Editing a nanobody against a YodL-like protein

The target was a YodL-like protein from Bacillus coahuilensis.

Target sequence: MWEKVAQKTFFEYELTLYQTEQFGDKKGYQLVHRDTILGSTHDFALEVLYKMLNVQDSIPADYKGRYVSTGDIVQIDEGRKGSTFYRLEVGGWNRINRIHLR

Starting nanobody, numbered sequentially along the chain: EVQLAESGGGLVEPGGSLRLSCAASGRIFNIIQTGWGRQAPGKQRELVATIFGRDLTVYVDSVKGRFTISRDNAKNTVYLQMNSLKPEDTAVYYCNALEEVGPGKSEASWGQGTQVTVSS

Computed backbone of the complex, before any changes:
């Protein structure tokens, strides 16, 4: 009982990062990274991803994107709960409608 | 398999400090993220601190500045230093680890928990 509950009370989030070809573009988003991150909230997981891809020594060797910056979009997939989309803006990550991933 | 054993919990007065330890054993080679979660009575379990990469850390806001996660790779041990404890910190604290077990595949492991009680 406890082992099943313990495994389901911490969230494994699938995060997909999208970037445009150039900083400032408003469309042309492409997948540049996907990762699984443990967290209890979306904000926690987004901060882990941000630090992972903004500190040189932590960036995966096969990562081809820019440092994560304003305008970048993250999709958080929670399986049956569906997906939530966030765009990095001044002041932090803001929830957005999927239609902005163009 | 990864096995996690917590220790260091106990009863402490508000404003006090505790240090939790989590010893990892078994198949620990591919651990990519470790951390601490907690579950207070009547609340959902939450991750409060994690450490990954070259000692990068993330904390929830409610513990920032009071809790510090660290690790000793030579001992395969993760610590949670908890200072300025408040009654709201009362919970069972669980160690956790995320292991990469194949291409694009990860598995989480959890300890059995250690009780922390902050009471005046």
């Amino acid at each position: 009982m406890w082992e099943k509950v313990a495994q389901k009370t911490f969230f494994e989030y699938e995060l997909t990062l999208y970037q445009t070809e150039q900083f400032g573009d408003k469309k042309g988003y492409q997948l540049v990274h996907r990762d699984t991150i443990l967290g209890s909230t979306h904000d926690f997981a987004l901060e882990v991803l941000y630090k992972m891809l903004n500190v040189q020594d932590s960036i995966p060797a096969d990562y081809k994107g820019r440092y994560v910056s304003t305008g970048d979009i993250v999709q958080i997939d929670e399986g049956r709960k569906g997906s939530t989309f966030y765009r990095l803006e001044v002041g932090g990550w803001n929830r957005i409608n999927r239609i902005h991933l163009r | 398999e990864v096995q996690l054993a917590e220790s260091g919990g106990g009863l402490v007065e508000p404003g006090g400090s505790l240090r939790l330890s989590c010893a990892a054993s078994g198949r620990i080679f591919n651990i990519i993220q470790t951390g601490w979660g907690r579950q207070a009575p009547g609340k959902q379990r939450e991750l409060v601190a994690t450490i990954f990469g070259r000692d990068l850390t993330v904390y929830v806001d409610s513990v920032k500045g009071r809790f510090t996660i660290s690790r000793d790779n030579a001992k395969n041990t993760v610590y949670l230093q908890m200072n300025s404890l408040k009654p709201e910190d009362t919970a069972v604290y669980y160690c956790n680890a995320l292991e990469e077990v194949g291409p694009g595949k990860s598995e989480a492991s959890w300890g059995q928990g250690t009780q922390v009680t902050v009471s005046s």

All structures and binding outcomes here came from predictions of the interface, and none was measured.

1. For S106T, the computed result was tighter binding than the starting design. This CDR3 serine had only grazed target E12 and T36, and threonine, larger by a methyl group, grazed the same pair and K8. Elsewhere, binder R54 traded its salt bridge with target D57 for a hydrogen bond to that residue's backbone. These small differences did not clearly explain the gain. The candidate became the current lead.

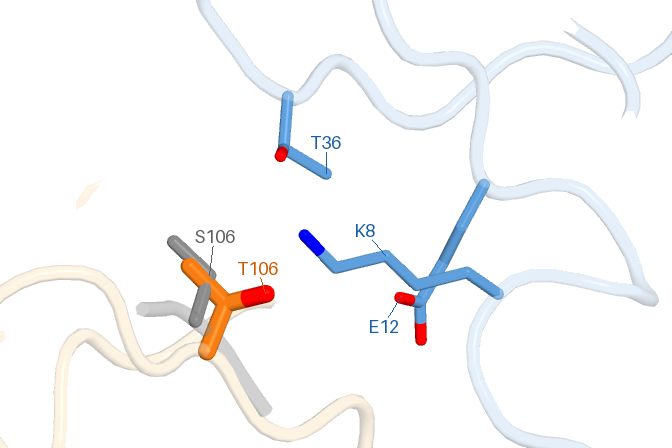
S106T beside target K8, E12 and T36, with the old side chain in gray, the new one in orange and target residues in blue. Only one of the repeated predictions is pictured each time, with dashes for its possible hydrogen bonds; the text goes by what most predictions agree on, which may be fewer bonds.

2. With R54K, V58T and N96L, predicted affinity sank below that of the current lead. In CDR2, lysine lost the arginine's hold on target D57. Threonine at 58 kept valine's contacts with target F44, E47 and V48, but brought a hydroxyl to a largely nonpolar patch, a possible cost. Position 96 in CDR3 stayed marginal, brushing target F10 instead of L38. Binder K64 gained a salt bridge to target E47, but the combination still fell short and was dropped.

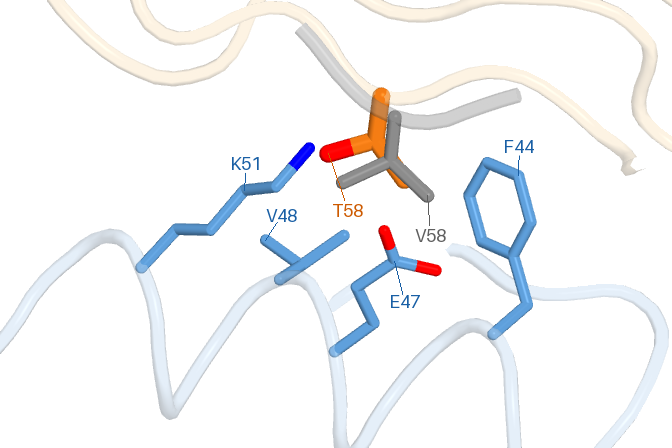
V58T with target F44, E47, V48 and K51.

3. In silico, T50L was expected to lower affinity sharply. The CDR2 threonine had rested against target F44, whereas the leucine candidate could not be placed reliably on the target. Since this edit stood alone, it suggested that there was little room for a longer side chain next to that aromatic ring, even a hydrophobic one.

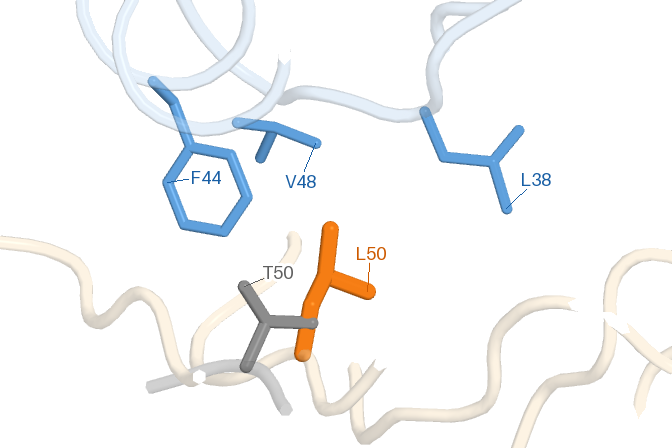
T50L near target L38, F44 and V48.

4. The candidate carrying R54G, L56G and L98T was modelled as a much weaker binder than the current lead. In CDR2, R54 had touched target D57, and L56 had lain against target K51, V55 and S58. In CDR3, L98 had covered target E12, T36 and L38. No dependable complex emerged after the edits. Two glycines and a smaller, more polar threonine probably removed packing from both loops, and the glycines may also have loosened CDR2.

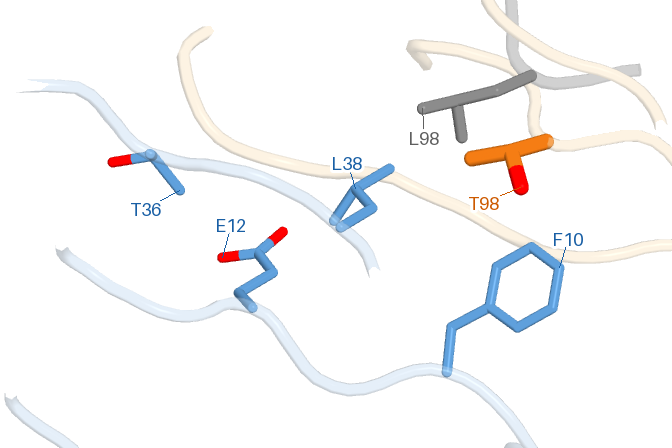
L98T among target F10, E12, T36 and L38.

5. After F52M, L56F and V58L, predicted binding deteriorated severely. All three CDR2 residues had met a largely helical stretch of the target, with binder F52 against target V48, K51 and M52. The replacements were still hydrophobic, yet gave no trustworthy binding geometry. Shape therefore seemed to matter along with greasiness, although the loss could not be divided among the edits.

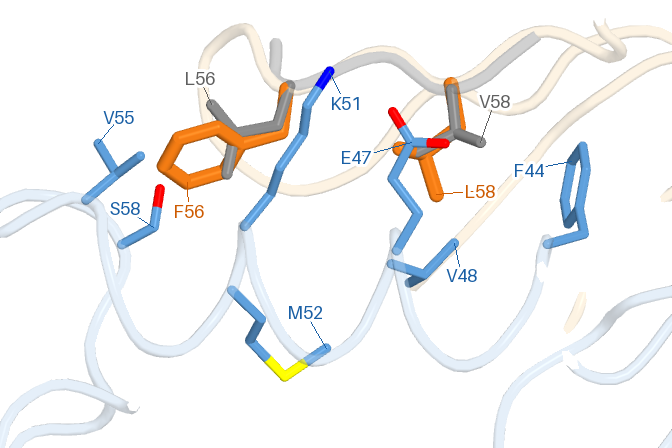
L56F and V58L, laid onto the earlier design's pose, with target F44, E47, V48, K51, M52, V55 and S58.

6. The calculation for F52I, V58I and A97M gave far weaker binding. Binder F52 and V58 had both leaned on target V48, while A97 in CDR3 had only skimmed target L38. The edits removed an aromatic ring and enlarged two other side chains. With the resulting placement uncertain, there were no new contacts to show which change did the damage.

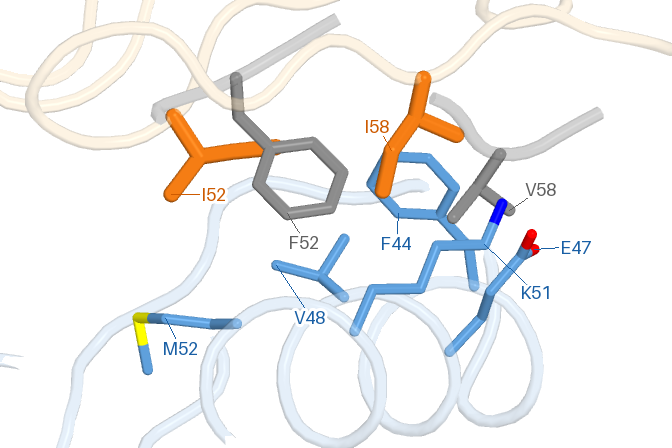
V58I and F52I facing target F44, E47, V48, K51 and M52.

7. With L56F alone, modelled affinity fell far below that of the current lead. Leucine had fitted against target K51, V55 and S58, and phenylalanine left the nanobody without a convincing bound position. A broad, rigid ring was probably too bulky for this site. This edit would have been enough by itself to account for the loss in candidate 5.

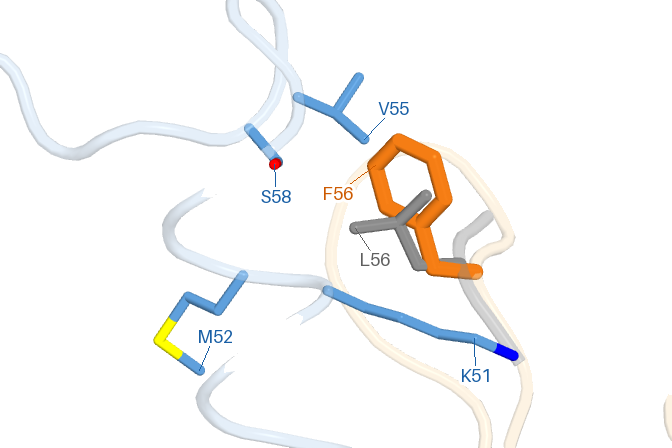
L56F beside target K51, M52, V55 and S58.

8. Together, L56H, L98F and T106I were predicted to reduce affinity greatly. Rings replaced two packed leucines, one by target K51 and the other by target T36 and L38, while the lightly engaged binder T106 lost its hydroxyl. The new complex was too uncertain to interpret. A poor fit for a ring at 56 would agree with candidate 7, but either CDR3 edit could have contributed.

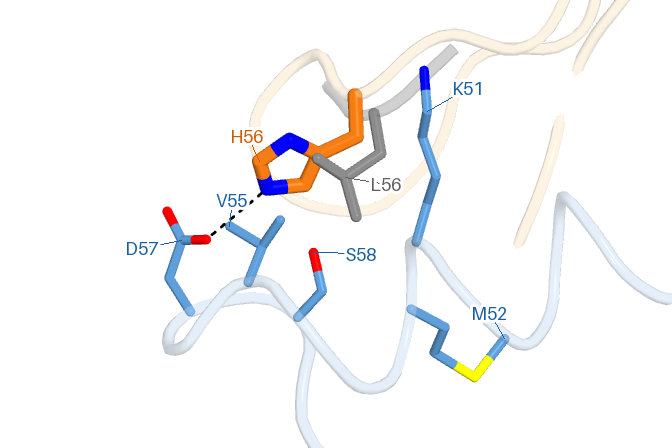
L56H with target K51, M52, V55, D57 and S58.

9. Built from the current lead, the F52I candidate was computed to be the weaker binder by a wide margin. Phenylalanine had spanned target V48, K51 and M52, but isoleucine reached only V48. New packing appeared elsewhere, including binder V60 on target F44 and binder N96 on target L38, without making up the difference. The shorter, branched side chain apparently could not cover the surface that a flat ring did.

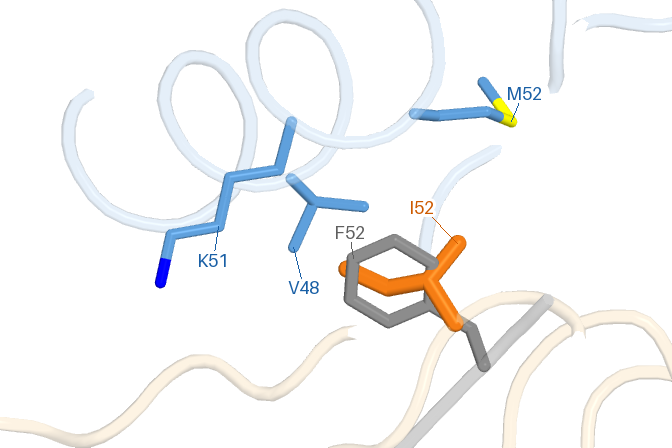
F52I opposite target V48, K51 and M52.

10. Following Q33N, F52I and L56I, modelled binding worsened drastically. Q33 in CDR1 had packed against target L38 and hydrogen-bonded to its backbone, a reach that the shorter asparagine might not manage. Isoleucine at 56 moved the side chain's branch closer to the backbone. No reliable arrangement was found, and because F52I was already damaging alone, little could be learned about the other two edits.

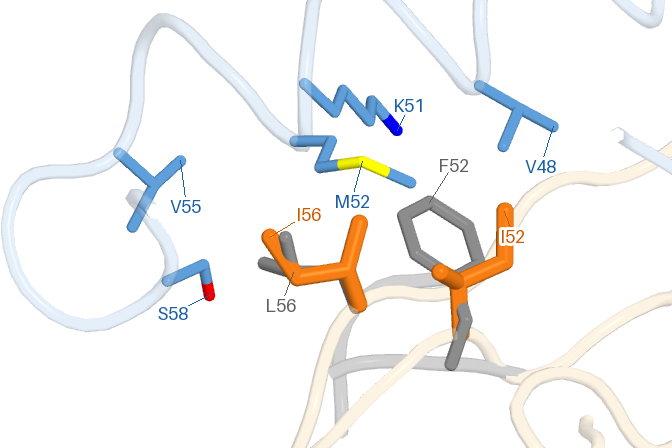
F52I and L56I, laid onto the earlier design's pose, with target V48, K51, M52, V55 and S58.

11. For T50Q, F52W and L56V, the prediction was much weaker binding. The original CDR2 residues had contacted a strip of the target running from F44 to S58, and the edited loop found no credible fit. Glutamine may have crowded target F44, as suspected for leucine at 50, and tryptophan's double ring may have been oversized. Neither effect was separated from the shortening at 56.

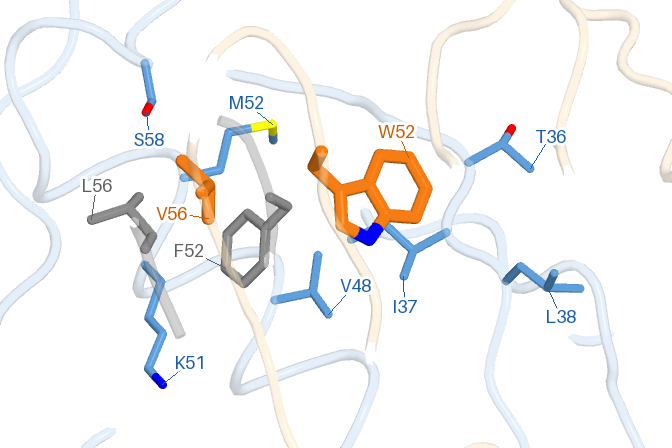
L56V and F52W near target T36, I37, L38, V48, K51, M52 and S58.

12. The F52M candidate's expected affinity dropped far beneath that of the current lead. Phenylalanine's contacts with target V48, K51 and M52 gave way to an ill-defined complex. Methionine offers a similar reach but is flexible and has no flat face. Taken with F52I, this suggested that binder position 52 needed a ring more than it needed hydrophobic bulk.

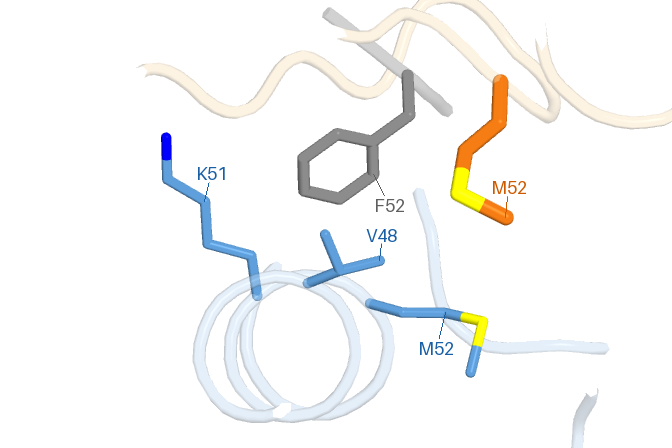
F52M beside target V48, K51 and M52.

13. In silico, F52H, R54K and G104R raised affinity. Histidine kept a ring against target V48 and, in a shifted pose, also met target I37 and hydrogen-bonded to D35. Lysine at 54 lost steady contact with target D57. In CDR3, where glycine had made no lasting contact, arginine formed a salt bridge with target E14, although it also pressed against the like-charged target R34. The new polar pairings plausibly outweighed the losses, which included backbone hydrogen bonds from binder L47 and T57, but no edit was tested alone. All three joined S106T in the current lead.

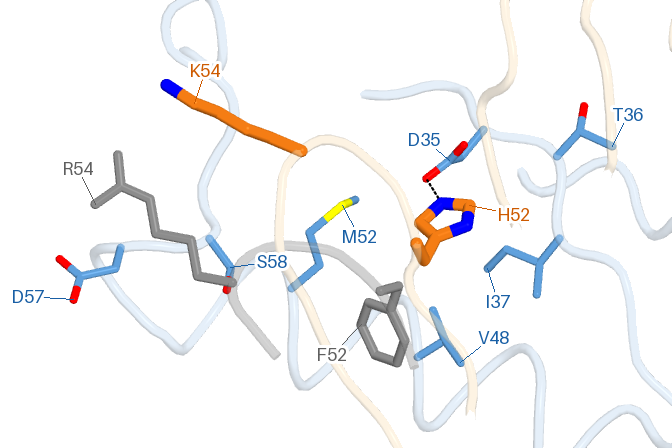
F52H and R54K with target D35, T36, I37, V48, M52, D57 and S58.

14. Adding L98Y, E107Q and A108R to the current lead made a far weaker predicted binder. In CDR3, L98 had nestled against target E12, T36, I37 and L38, while E107 scarcely reached target E12. Binder A108 had touched target E12 and L38, with its backbone hydrogen-bonded to E12. The candidate could not be positioned with confidence. Tyrosine and arginine may have overfilled this close approach, however attractive a positive charge near target E12 might seem.

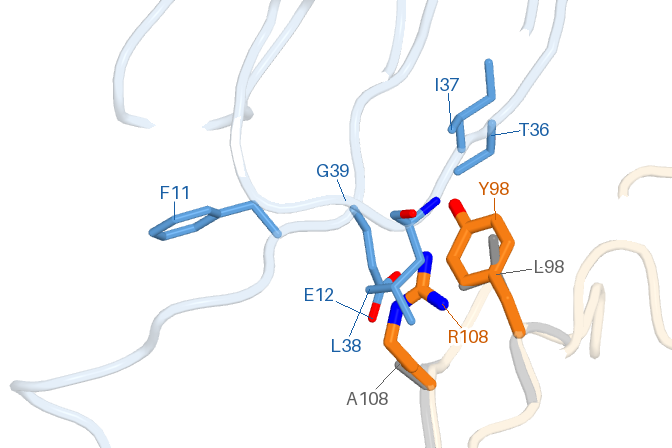
L98Y and A108R, laid onto the earlier design's pose, with target F11, E12, T36, I37, L38 and G39.

15. After L56T and V58I, computed binding improved. Threonine kept leucine's contacts with target K51 and M52 while giving up V48 and S58. Isoleucine reached target F44, E47 and V48, where valine in the shifted pose had met only F44. Binder T57 also regained its backbone hydrogen bond to target K51. Shrinking one side chain while extending its neighbour may have let CDR2 sit better along the helix. Both edits were carried into the current lead.

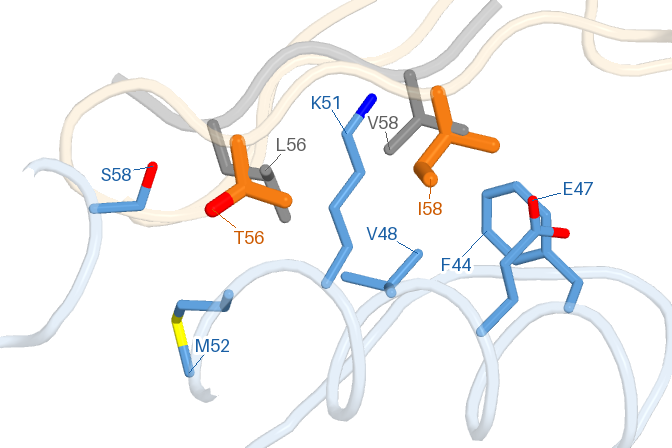
L56T and V58I along target F44, E47, V48, K51, M52 and S58.

16. H52V with T57W returned a large computed loss of binding. Histidine had hydrogen-bonded to target D35 and lain against I37, V48 and M52, while binder T57 had held target K51 through the backbone. The new contacts could not be established. Valine has neither a ring nor a polar group, so the result agreed with earlier losses at 52, though the bulky tryptophan may also have disturbed the loop.

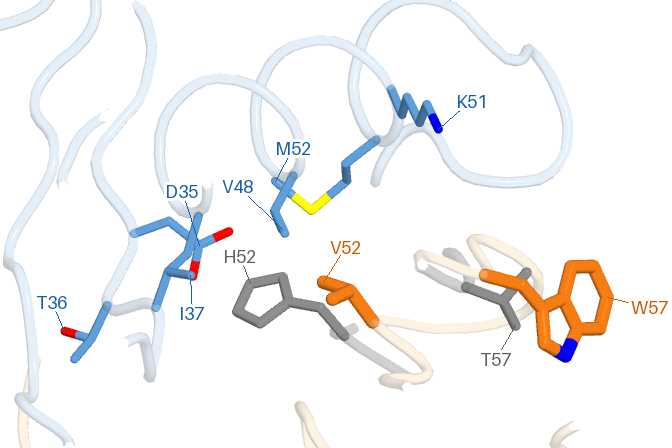
H52V and T57W near target D35, T36, I37, V48, K51 and M52.

17. With L98A and E107Q, predicted affinity ended far below that of the current lead. Alanine retained none of leucine's steady packing against target E12, T36 and I37, whereas position 107 just brushed target E12 both before and after. Binder T106 also lost a hydrogen bond to target E12, and binder A108 came away from target L38. Truncating the leucine was the likelier cause, although it was not isolated.

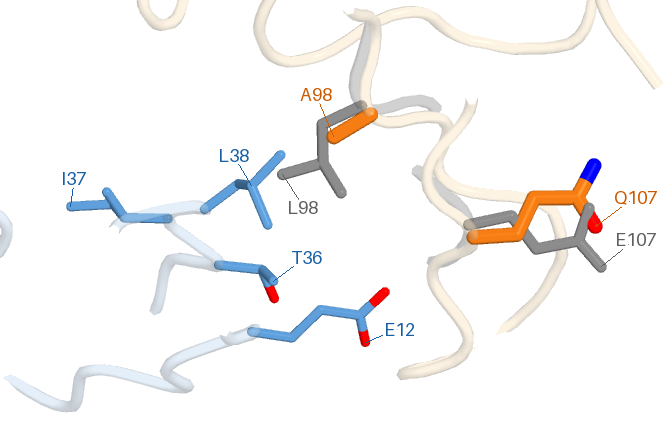
L98A and E107Q beside target E12, T36, I37 and L38.

The best design overall was candidate 15, which carried S106T, F52H, R54K, G104R, L56T and V58I. It was predicted to bind far better than the starting nanobody, with a confidently modelled interface.

Final sequence: EVQLAESGGGLVEPGGSLRLSCAASGRIFNIIQTGWGRQAPGKQRELVATIHGKDTTIYVDSVKGRFTISRDNAKNTVYLQMNSLKPEDTAVYYCNALEEVGPRKTEASWGQGTQVTVSS

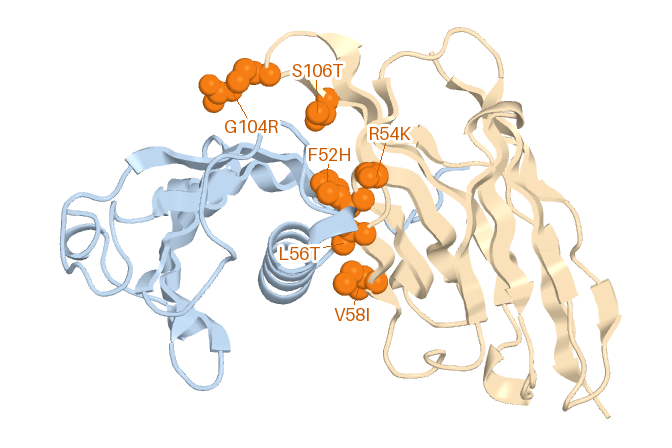
The whole final complex, with the target in pale blue, the binder in pale orange and side chains that differ from the start as orange spheres.

Against this target, the predictions favored a CDR2 closely fitted to the helical face formed by target F44, E47, V48, K51 and M52. Binder position 52 did best with a single flat ring, and histidine there also offered a hydrogen bond to target D35. The preferred neighbours were a compact threonine at 50 and the pairing of threonine at 56 with isoleucine at 58. In the final model, binder K54, D55 and T57 added hydrogen bonds to target D57, S58 and K51, respectively.

On the target's strands, the favored design kept a medium-sized aliphatic leucine at 98 and a small alanine at 108. Binder T106 hydrogen-bonded to target E12, binder R104 supplied a positive charge for target E14, and binder Q33 reached the backbone of target L38. Framework residues R45, L47 and W110 covered target F10.

The clearest things to avoid, each predicted from a single edit, were leucine at 50, isoleucine or methionine at 52, and phenylalanine at 56. Every candidate that replaced L98 also fared much worse, though always alongside other edits. Overall, the predictions favored closely matched side-chain shapes and well-placed polar partners over added hydrophobic bulk.